# An antibody Fv at the Ile44 surface of NEDD8

The target is NEDD8, a small ubiquitin-like protein, and the binder is an antibody Fv, numbered sequentially along each chain. All structures and outcomes here are computed predictions, with no experiment behind them.

Target: MLIKVKTLTGKEIEIDIEPTDKVDRIKERVEEKEGIPPQQQRLIFSGKQMNDDKTAADYKVQGGSVLHLVLALRGGDSILTPCV

Starting design: VH: EVQLLESGPGLVKPSQTLSLTCTVSGGSIIDDDYVWSWIRQHPGKGLEWIGYITYSGRANYNPSLKSRVAMSVDTSKNQFSLTLSSVTAADTAVYYCARMMRFLLLADIWGQGTLVTVSS VL: DIQMTQSPSSLSASVGDRVTIACRASQSIGLYLNWYQQKPGKAPKLLIYAADSLESGVPSRFSGSGSGTDFTLTISSVRPEDFATYFCQQFFTDSLTFGQGTKVDIK

Co-folded model of the target and the binder:
């Protein structure tokens, strides 16, 4: 199924996933397109941060769903600096 | 279900220190996905963010209040607290504690609010 | 600090009206904007996050739009339970600020 991943700067990418895909696999697909390591990615759907060990189906992600990608800054990112 | 409840004195005299505690129930304050926040609302005015704190004790404060504000966490009691020093009538407000998502800084769970009146 | 200015400060509407509320940021903030609803005597409730995404359980008559400096909350057909005060909130910096609020009253 095709879903959209949207950044807070407004950039959108489209990725193809299965309902059984874990969130860590979804982050890998984002890396393939954007070059962003999964460890720097935070994916949000329906106001919830998605856990790596859960599946797309666990969050009820459907075709045409929009996931929000928030970037943790490189390893020095402070929780007190939420931008990017 | 996570719930937040504010506690503390409703009346504080000018120049004293306002102290409030938020008790978290139905979940753990020890959670990397969230920050724990205080937000106030002056009568007839909008919302003002005071600060947030992580369970490990890292805090960030509203610059306009930073010189008078301190926050702390007691993980053994599942609580976080606010102190505001040298209060004036301008500090009269409803004080809310809230849980905020760490990376979207949205408050998804709020306490019921507690009115603090600064009056002699 | 980033100032958030809402307009109008208040409005009156009849049930069934389309209501729009504007929020303007003093600098570009991308999609770093949340919207809250507050009913009298109650804590605020999250409606919209990241400018245009509905929180779970929020009716589809609510929508958000905009990016950069200009944002809009729309209620397509206002209902009696929608008479409340609405706040925007930016999170582009870690110095969070809210708009001053827009009160929506029954006409």
């Amino acid at each position: 199924m095709l879903i959209k991943v949207k950044t807070l700067t407004g950039k959108e990418i489209e990725i193809d996933i299965e309902p059984t895909d874990k969130v860590d696999r979804i982050k890998e697909r984002v890396e393939e397109k954007e070059g962003i390591p999964p460890q720097q990615q935070r994916l949000i759907f329906s106001g919830k941060q998605m856990n790596d060990d859960k599946t797309a189906a666990d969050y009820k992600v459907q075709g045409g769903s929009v996931l929000h990608l928030v970037l943790a800054l490189r390893g020095g990112d402070s929780i007190l600096t939420p931008c990017v | 279900e996570v719930q937040l409840l504010e506690s503390g004195p409703g009346l504080v005299k000018p120049s004293q220190t306002l102290s409030l505690t938020c008790t978290v129930s139905g979940g753990s304050i020890i959670d990397d996905d969230y920050v724990w926040s205080w937000i106030r609302q002056h009568p007839g005015k909008g919302l003002e963010w005071i600060g947030y704190i992580t369970y490990s004790g890292r805090a960030n404060y509203n610059p306009s209040l930073k010189s008078r504000v301190a926050m702390s966490v007691d993980t053994s009691k599942n609580q976080f607290s606010l102190t505001l020093s040298s209060v004036t009538a301008a500090d009269t407000a409803v004080y809310y504690c809230a849980r905020m998502m760490r990376f979207l800084l949205l408050a998804d769970i709020w306490g019921q609010g507690t009115l603090v009146t600064v009056s002699s | 600090d980033i100032q958030m200015t809402q307009s109008p400060s208040s409005l009156s509407a009849s049930v069934g009206d389309r209501v729009t509320i504007a929020c303007r940021a003093s600098q570009s903030i991308g999609l770093y904007l949340n919207w809250y609803q507050q009913k009298p005597g109650k804590a605020p409730k999250l409606l919209i996050y990241a400018a245009d995404s509905l929180e779970s359980g929020v009716p589809s008559r609510f929508s958000g739009s905009g990016s950069g400096t200009d944002f809009t909350l729309t209620i397509s057909s206002v209902r009696p339970e929608d008479f409340a005060t609405y706040f925007c909130q930016q999170f582009f910096t870690d110095s969070l600020t809210f708009g001053q609020g827009t009160k929506v009253d029954i006409k």

The starting design covers the target's hydrophobic patch of Leu8, Ile44 and Val70. From CDR-H3, heavy Leu104 lies on this patch, flanked by heavy Met101 and Phe103. Light Leu31, Tyr32 and Phe91 gather around target Leu8. In CDR-L2, light Asp52 forms a salt bridge with target Lys6, while light Ala50 and Ser53 meet target His68. Light Tyr49 hydrogen-bonds to the backbone of target Ser46 and Gly47, and both chains touch the target's C-terminal tail.

## The light chain around target Lys6 and His68

The mutant light Ser53Tyr + Asp94Thr ranks far worse than the starting design. Ser53 donates or accepts a hydrogen bond at target His68, and Asp94 rests against target Leu80. The mutant cannot be placed reliably, so its contacts are unknown, but a tyrosine ring may be too bulky beside the histidine.

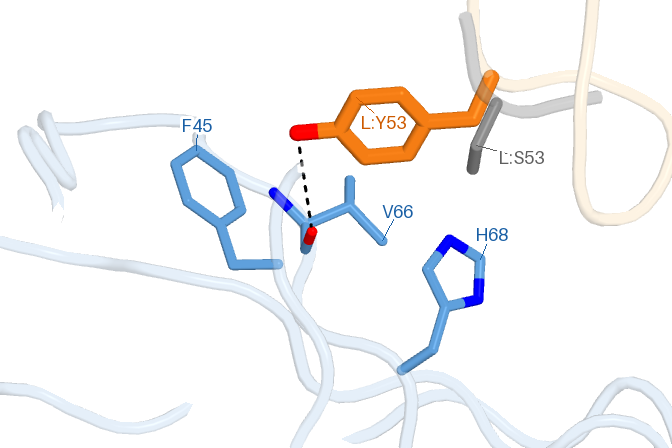
Light Ser53Tyr near target Phe45, Val66 and His68, with the old side chain gray, the new one orange and target residues blue. In every panel, a dashed line is a polar contact in that particular model; the description keeps to bonds found in a majority of the models.

With light Asp52Lys + Glu55Ser, predicted binding is greatly reduced, and no dependable pose emerges. Glu55 only grazes target Ser46 and Gly47, whereas Asp52 pairs with target Lys6. Replacing that attraction with like charges is the likelier cause.

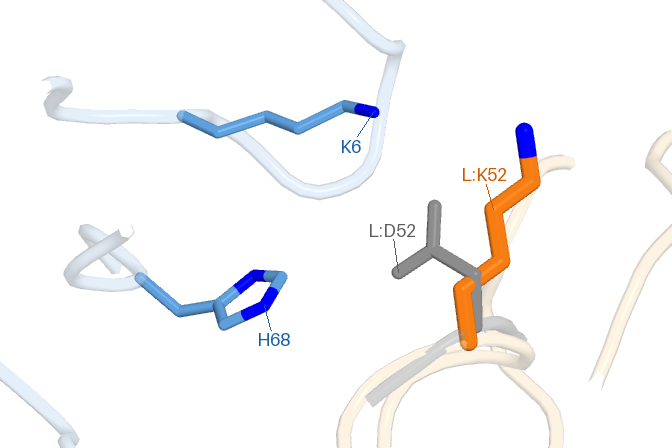
Light Asp52Lys with target Lys6 and His68.

Heavy Leu105Ile + light Leu31Lys is predicted to be very damaging. Heavy Leu105 has no lasting target contact, but light Leu31 lies against target Lys6, Leu8 and Gly10, with a main-chain hydrogen bond to Leu8. The new arrangement is uncertain; lysine would bring a positive charge to a snug site already bordered by one.

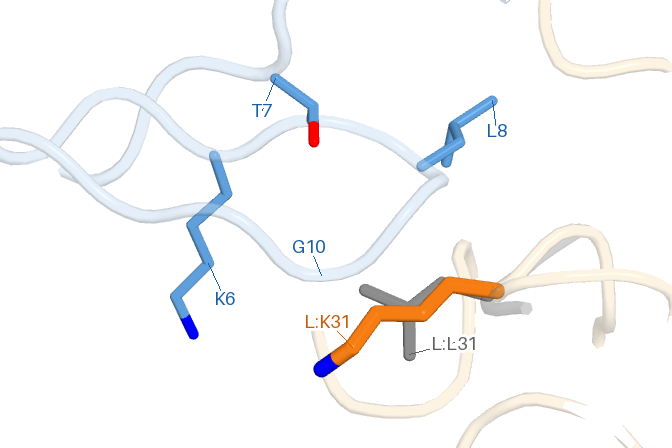
Light Leu31Lys beside target Lys6, Thr7, Leu8 and Gly10.

Light Ala50Met + Thr93Ser ranks worse, and its position on the target is unresolved. Thr93 makes no steady contact, while the methyl group of Ala50 sits against target His68. There may be too little room for methionine.

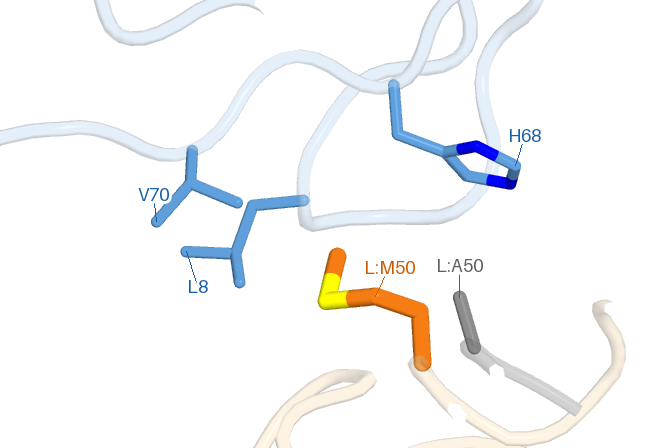
Light Ala50Met near target Leu8, His68 and Val70.

## The hydrophobic patch and its rim

Heavy Phe103Leu + light Gly30Gln is predicted to bind better and becomes the running best. Heavy Leu103 keeps the phenylalanine's contacts with target Arg42 and Gln49 but trades Val70 for Ile44, while heavy Met101 lets go of target Ile44 and Gly47. Light Gln30 reaches target Thr9, where glycine only brushed Leu8. Either a better-fitting aliphatic group or the added rim contact could explain the gain.

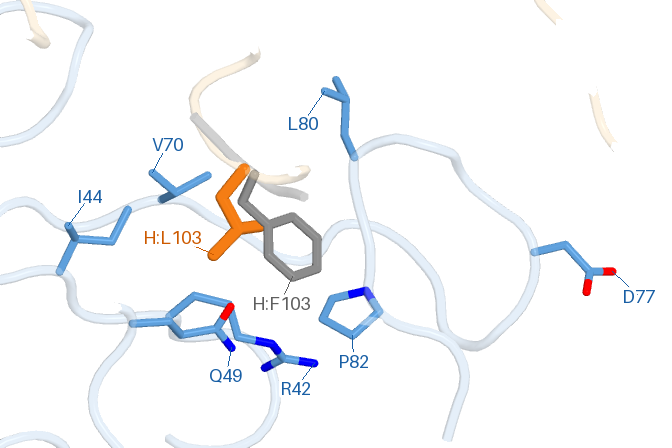
Heavy Phe103Leu among target Arg42, Ile44, Gln49 and Val70.

Predicted binding falls sharply with light Ala50Leu + Glu55Thr, which yields no trustworthy pose. A larger side chain again replaces the alanine against target His68, consistent with crowding. The marginal contact of Glu55 with target Ser46 and Gly47 is also altered, so the cause is not isolated.

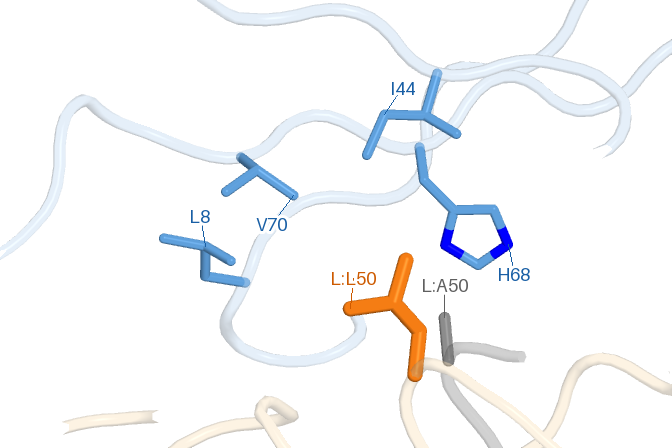
Light Ala50Leu with target Leu8, Ile44, His68 and Val70.

Light Gln30Arg + Ser53Lys ranks far below the running best. The original residues meet target Thr9 and His68 respectively, and the replacements cannot be located with confidence. Both are long and positive, which may suit a surface carrying target Lys6 poorly.

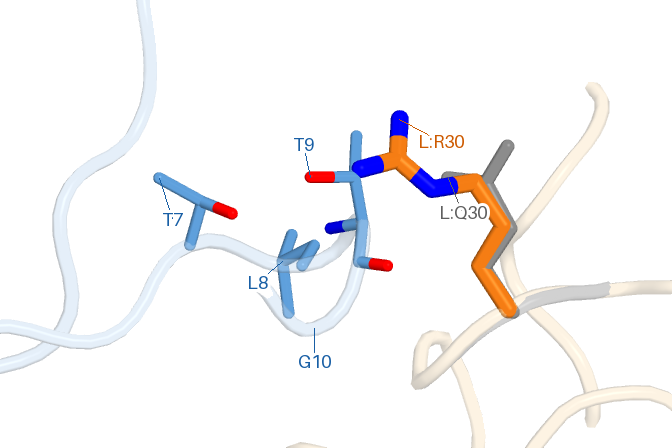
Light Gln30Arg, laid onto the earlier design's pose, near target Thr7, Leu8, Thr9 and Gly10.

Heavy Leu104Met + Leu106Phe is predicted to be highly advantageous, and both mutations are carried forward. Met104 retains target Leu8 and Ile44 and adds His68, plausibly because an unbranched chain can adapt to the patch. Phe106 lies against target Gly47, where leucine had no steady contact; glycine leaves backbone exposed for a flat ring to cover. Heavy Met101 regains target Ile44, although light Tyr49 loses its hold on target Ser46. The gain belongs to the pair.

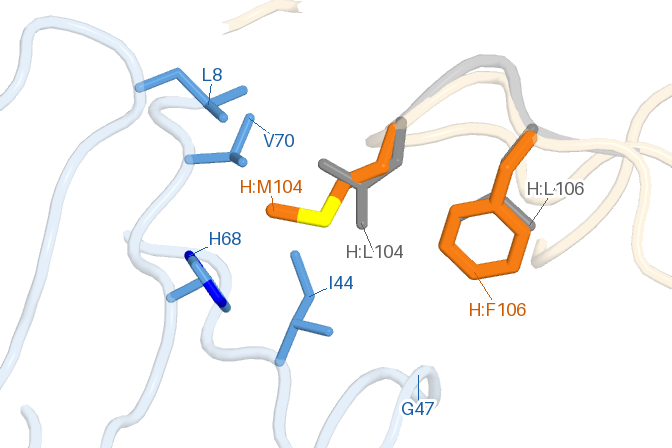
Heavy Leu104Met + Leu106Phe over target Leu8, Ile44, Gly47, His68 and Val70.

Heavy Leu103Val + light Leu31Trp is predicted to bind much worse, with no well-defined complex. Valine may be too short to span target Arg42, Ile44 and Gln49 as leucine does. Tryptophan may be too large beside target Leu8 and Gly10, where it could disturb the main-chain hydrogen bond.

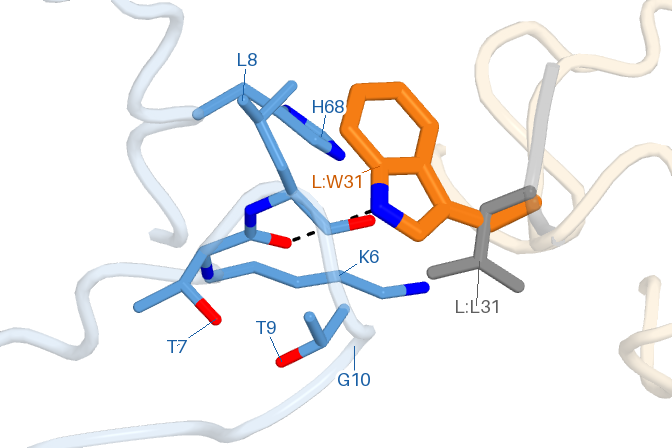
Light Leu31Trp against target Lys6 to Gly10 and His68.

## CDR-H3, the target's tail and the CDR-L2 edge

Predicted binding is improved by heavy Leu105Val + light Ser53Ala, the new running best. Heavy Val105 touches target Leu80, a contact leucine did not sustain. Heavy Val35 also meets Leu80, and heavy Arg58 gains target Ile79 and a hydrogen bond to the backbone of target Asp77. Light Ala53 gives up the hydrogen bond to target His68 and scarcely reaches it. That bond thus appears dispensable, and closer engagement of the tail may account for the gain.

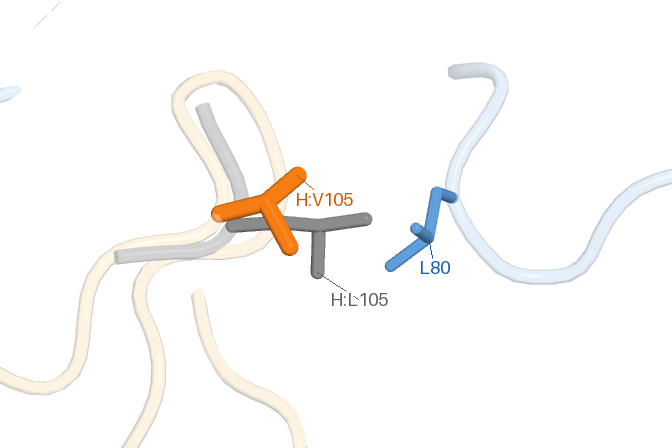
Heavy Leu105Val beside target Leu80.

Heavy Arg102Phe + Met104Glu ranks far worse and leaves the binding mode in doubt. In the running best, Arg102 lies along target Leu80 and Pro82, and Met104 covers target Leu8, Ile44 and His68. Burying a carboxylate on that largely nonpolar surface would be costly, which could mask any effect of the phenylalanine.

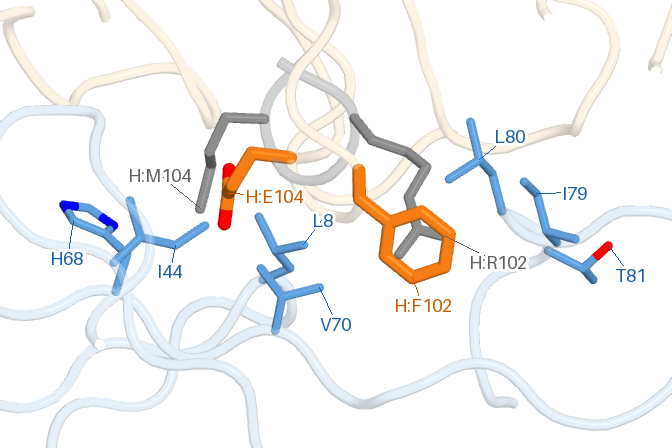
Heavy Arg102Phe + Met104Glu with target Leu8, Ile44, His68, Val70, Ile79 and Leu80.

For heavy Met101Arg + light Tyr32Phe, predicted binding is much reduced. Heavy Met101 fits against target Ile44, Lys48 and Gln49; arginine loses Ile44 and only skims Gly47, Lys48 and Gln49, perhaps repelled by the lysine. Light Phe32 still touches target Leu8, and heavy Met104 gains target Val70. The visible loss is at heavy 101, though the missing tyrosine hydroxyl may also matter.

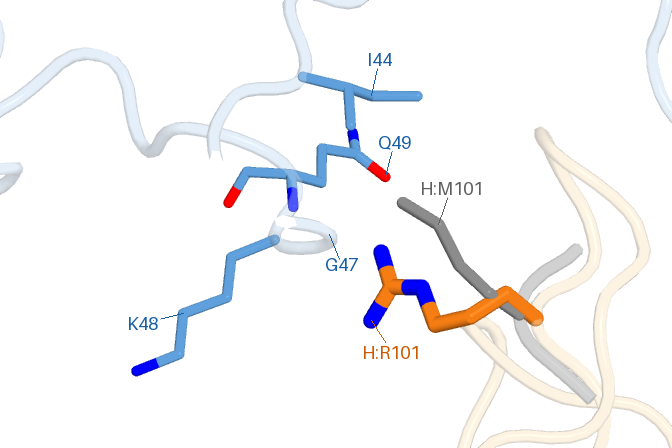
Heavy Met101Arg near target Ile44, Gly47, Lys48 and Gln49.

Heavy Val35Ala + light Ala50Asp is predicted to be severely damaging, and no credible pose is found. Shortening heavy Val35 would withdraw nonpolar surface from target Leu80. Aspartate at light 50 adds both bulk and charge to the seemingly tight space against target His68.

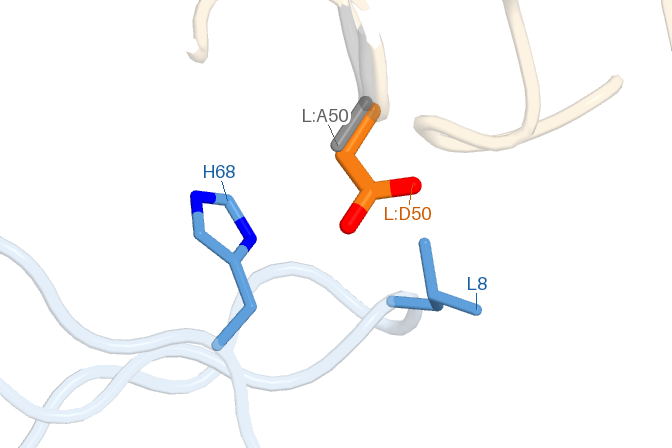
Light Ala50Asp with target Leu8 and His68.

## The light chain around target Leu8

Light Tyr32Phe + Asp52Gln is predicted to bind far worse. Phe32 preserves the contact with target Leu8, but Gln52 offers target Lys6 a neutral hydrogen bond in place of the salt bridge. Heavy Leu103 also loses target Val70 and Pro82, which it reaches in the running best. The lost charge is a plausible cause, but both mutants containing Tyr32Phe fare badly, so that mutation cannot be assumed harmless.

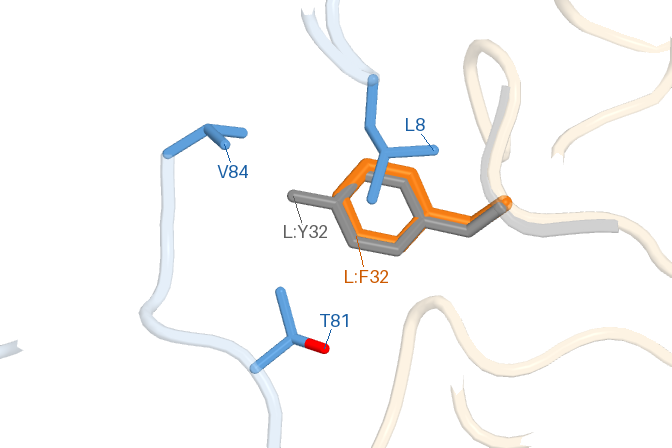
Light Tyr32Phe with target Leu8, Thr81 and Val84.

Light Leu31Thr + Tyr32Leu ranks much worse than the running best. Thr31 keeps the main-chain hydrogen bond and adds another to the backbone of target Leu8, yet loses target Lys6 and Gly10. Leu32 still touches Leu8, while heavy Leu103 loses target Pro82. The extra hydrogen bond apparently cannot make up for smaller side chains around this loop.

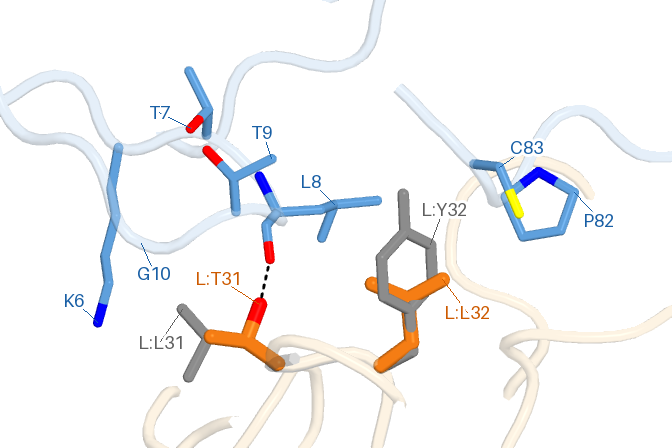
Light Leu31Thr + Tyr32Leu with target Lys6 to Gly10, Pro82 and Cys83.

## The assembled interface

The best design overall is the mutant that adds heavy Leu105Val + light Ser53Ala. It also carries heavy Phe103Leu + Leu104Met + Leu106Phe and light Gly30Gln. It ranks far better than the start, and its interface is modelled with confidence.

Final design: VH: EVQLLESGPGLVKPSQTLSLTCTVSGGSIIDDDYVWSWIRQHPGKGLEWIGYITYSGRANYNPSLKSRVAMSVDTSKNQFSLTLSSVTAADTAVYYCARMMRLMVFADIWGQGTLVTVSS VL: DIQMTQSPSSLSASVGDRVTIACRASQSIQLYLNWYQQKPGKAPKLLIYAADALESGVPSRFSGSGSGTDFTLTISSVRPEDFATYFCQQFFTDSLTFGQGTKVDIK

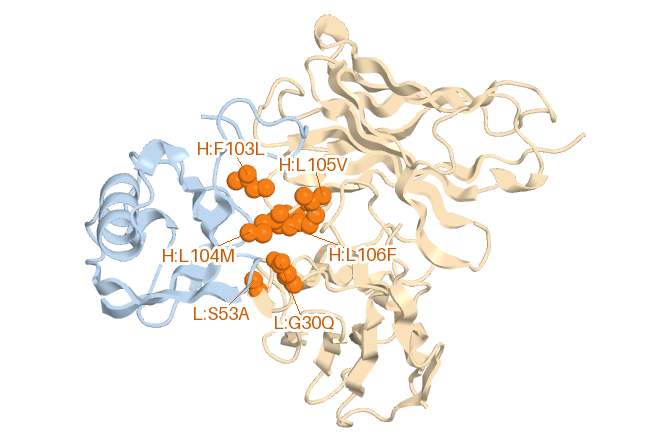
The whole final complex, with the target pale blue, the binder pale orange and side chains that differ from the start as orange spheres.

Because the mutations come in pairs, the preferences of single positions remain inferences. The predictions favor flexible, nonpolar side chains over target Leu8, Ile44 and Val70: methionine at heavy 101 and 104 and leucine at heavy 103, with phenylalanine at heavy 106 covering target Gly47. On the target's tail, they favor valines at heavy 35 and 105 against Leu80, supported by heavy Arg58 at Asp77 and Ile79.

In the light chain, the predictions favor Leu31 and Tyr32 around target Leu8, neutral Gln30 at target Thr9, and negatively charged Asp52 opposite target Lys6. Beside target His68, light 50 and 53 are best kept small, with alanine at both.

They disfavor bulk beside target His68, positive charge near target Lys6 or Lys48, a carboxylate on the hydrophobic patch, and smaller side chains around target Leu8, even when these bring an extra hydrogen bond.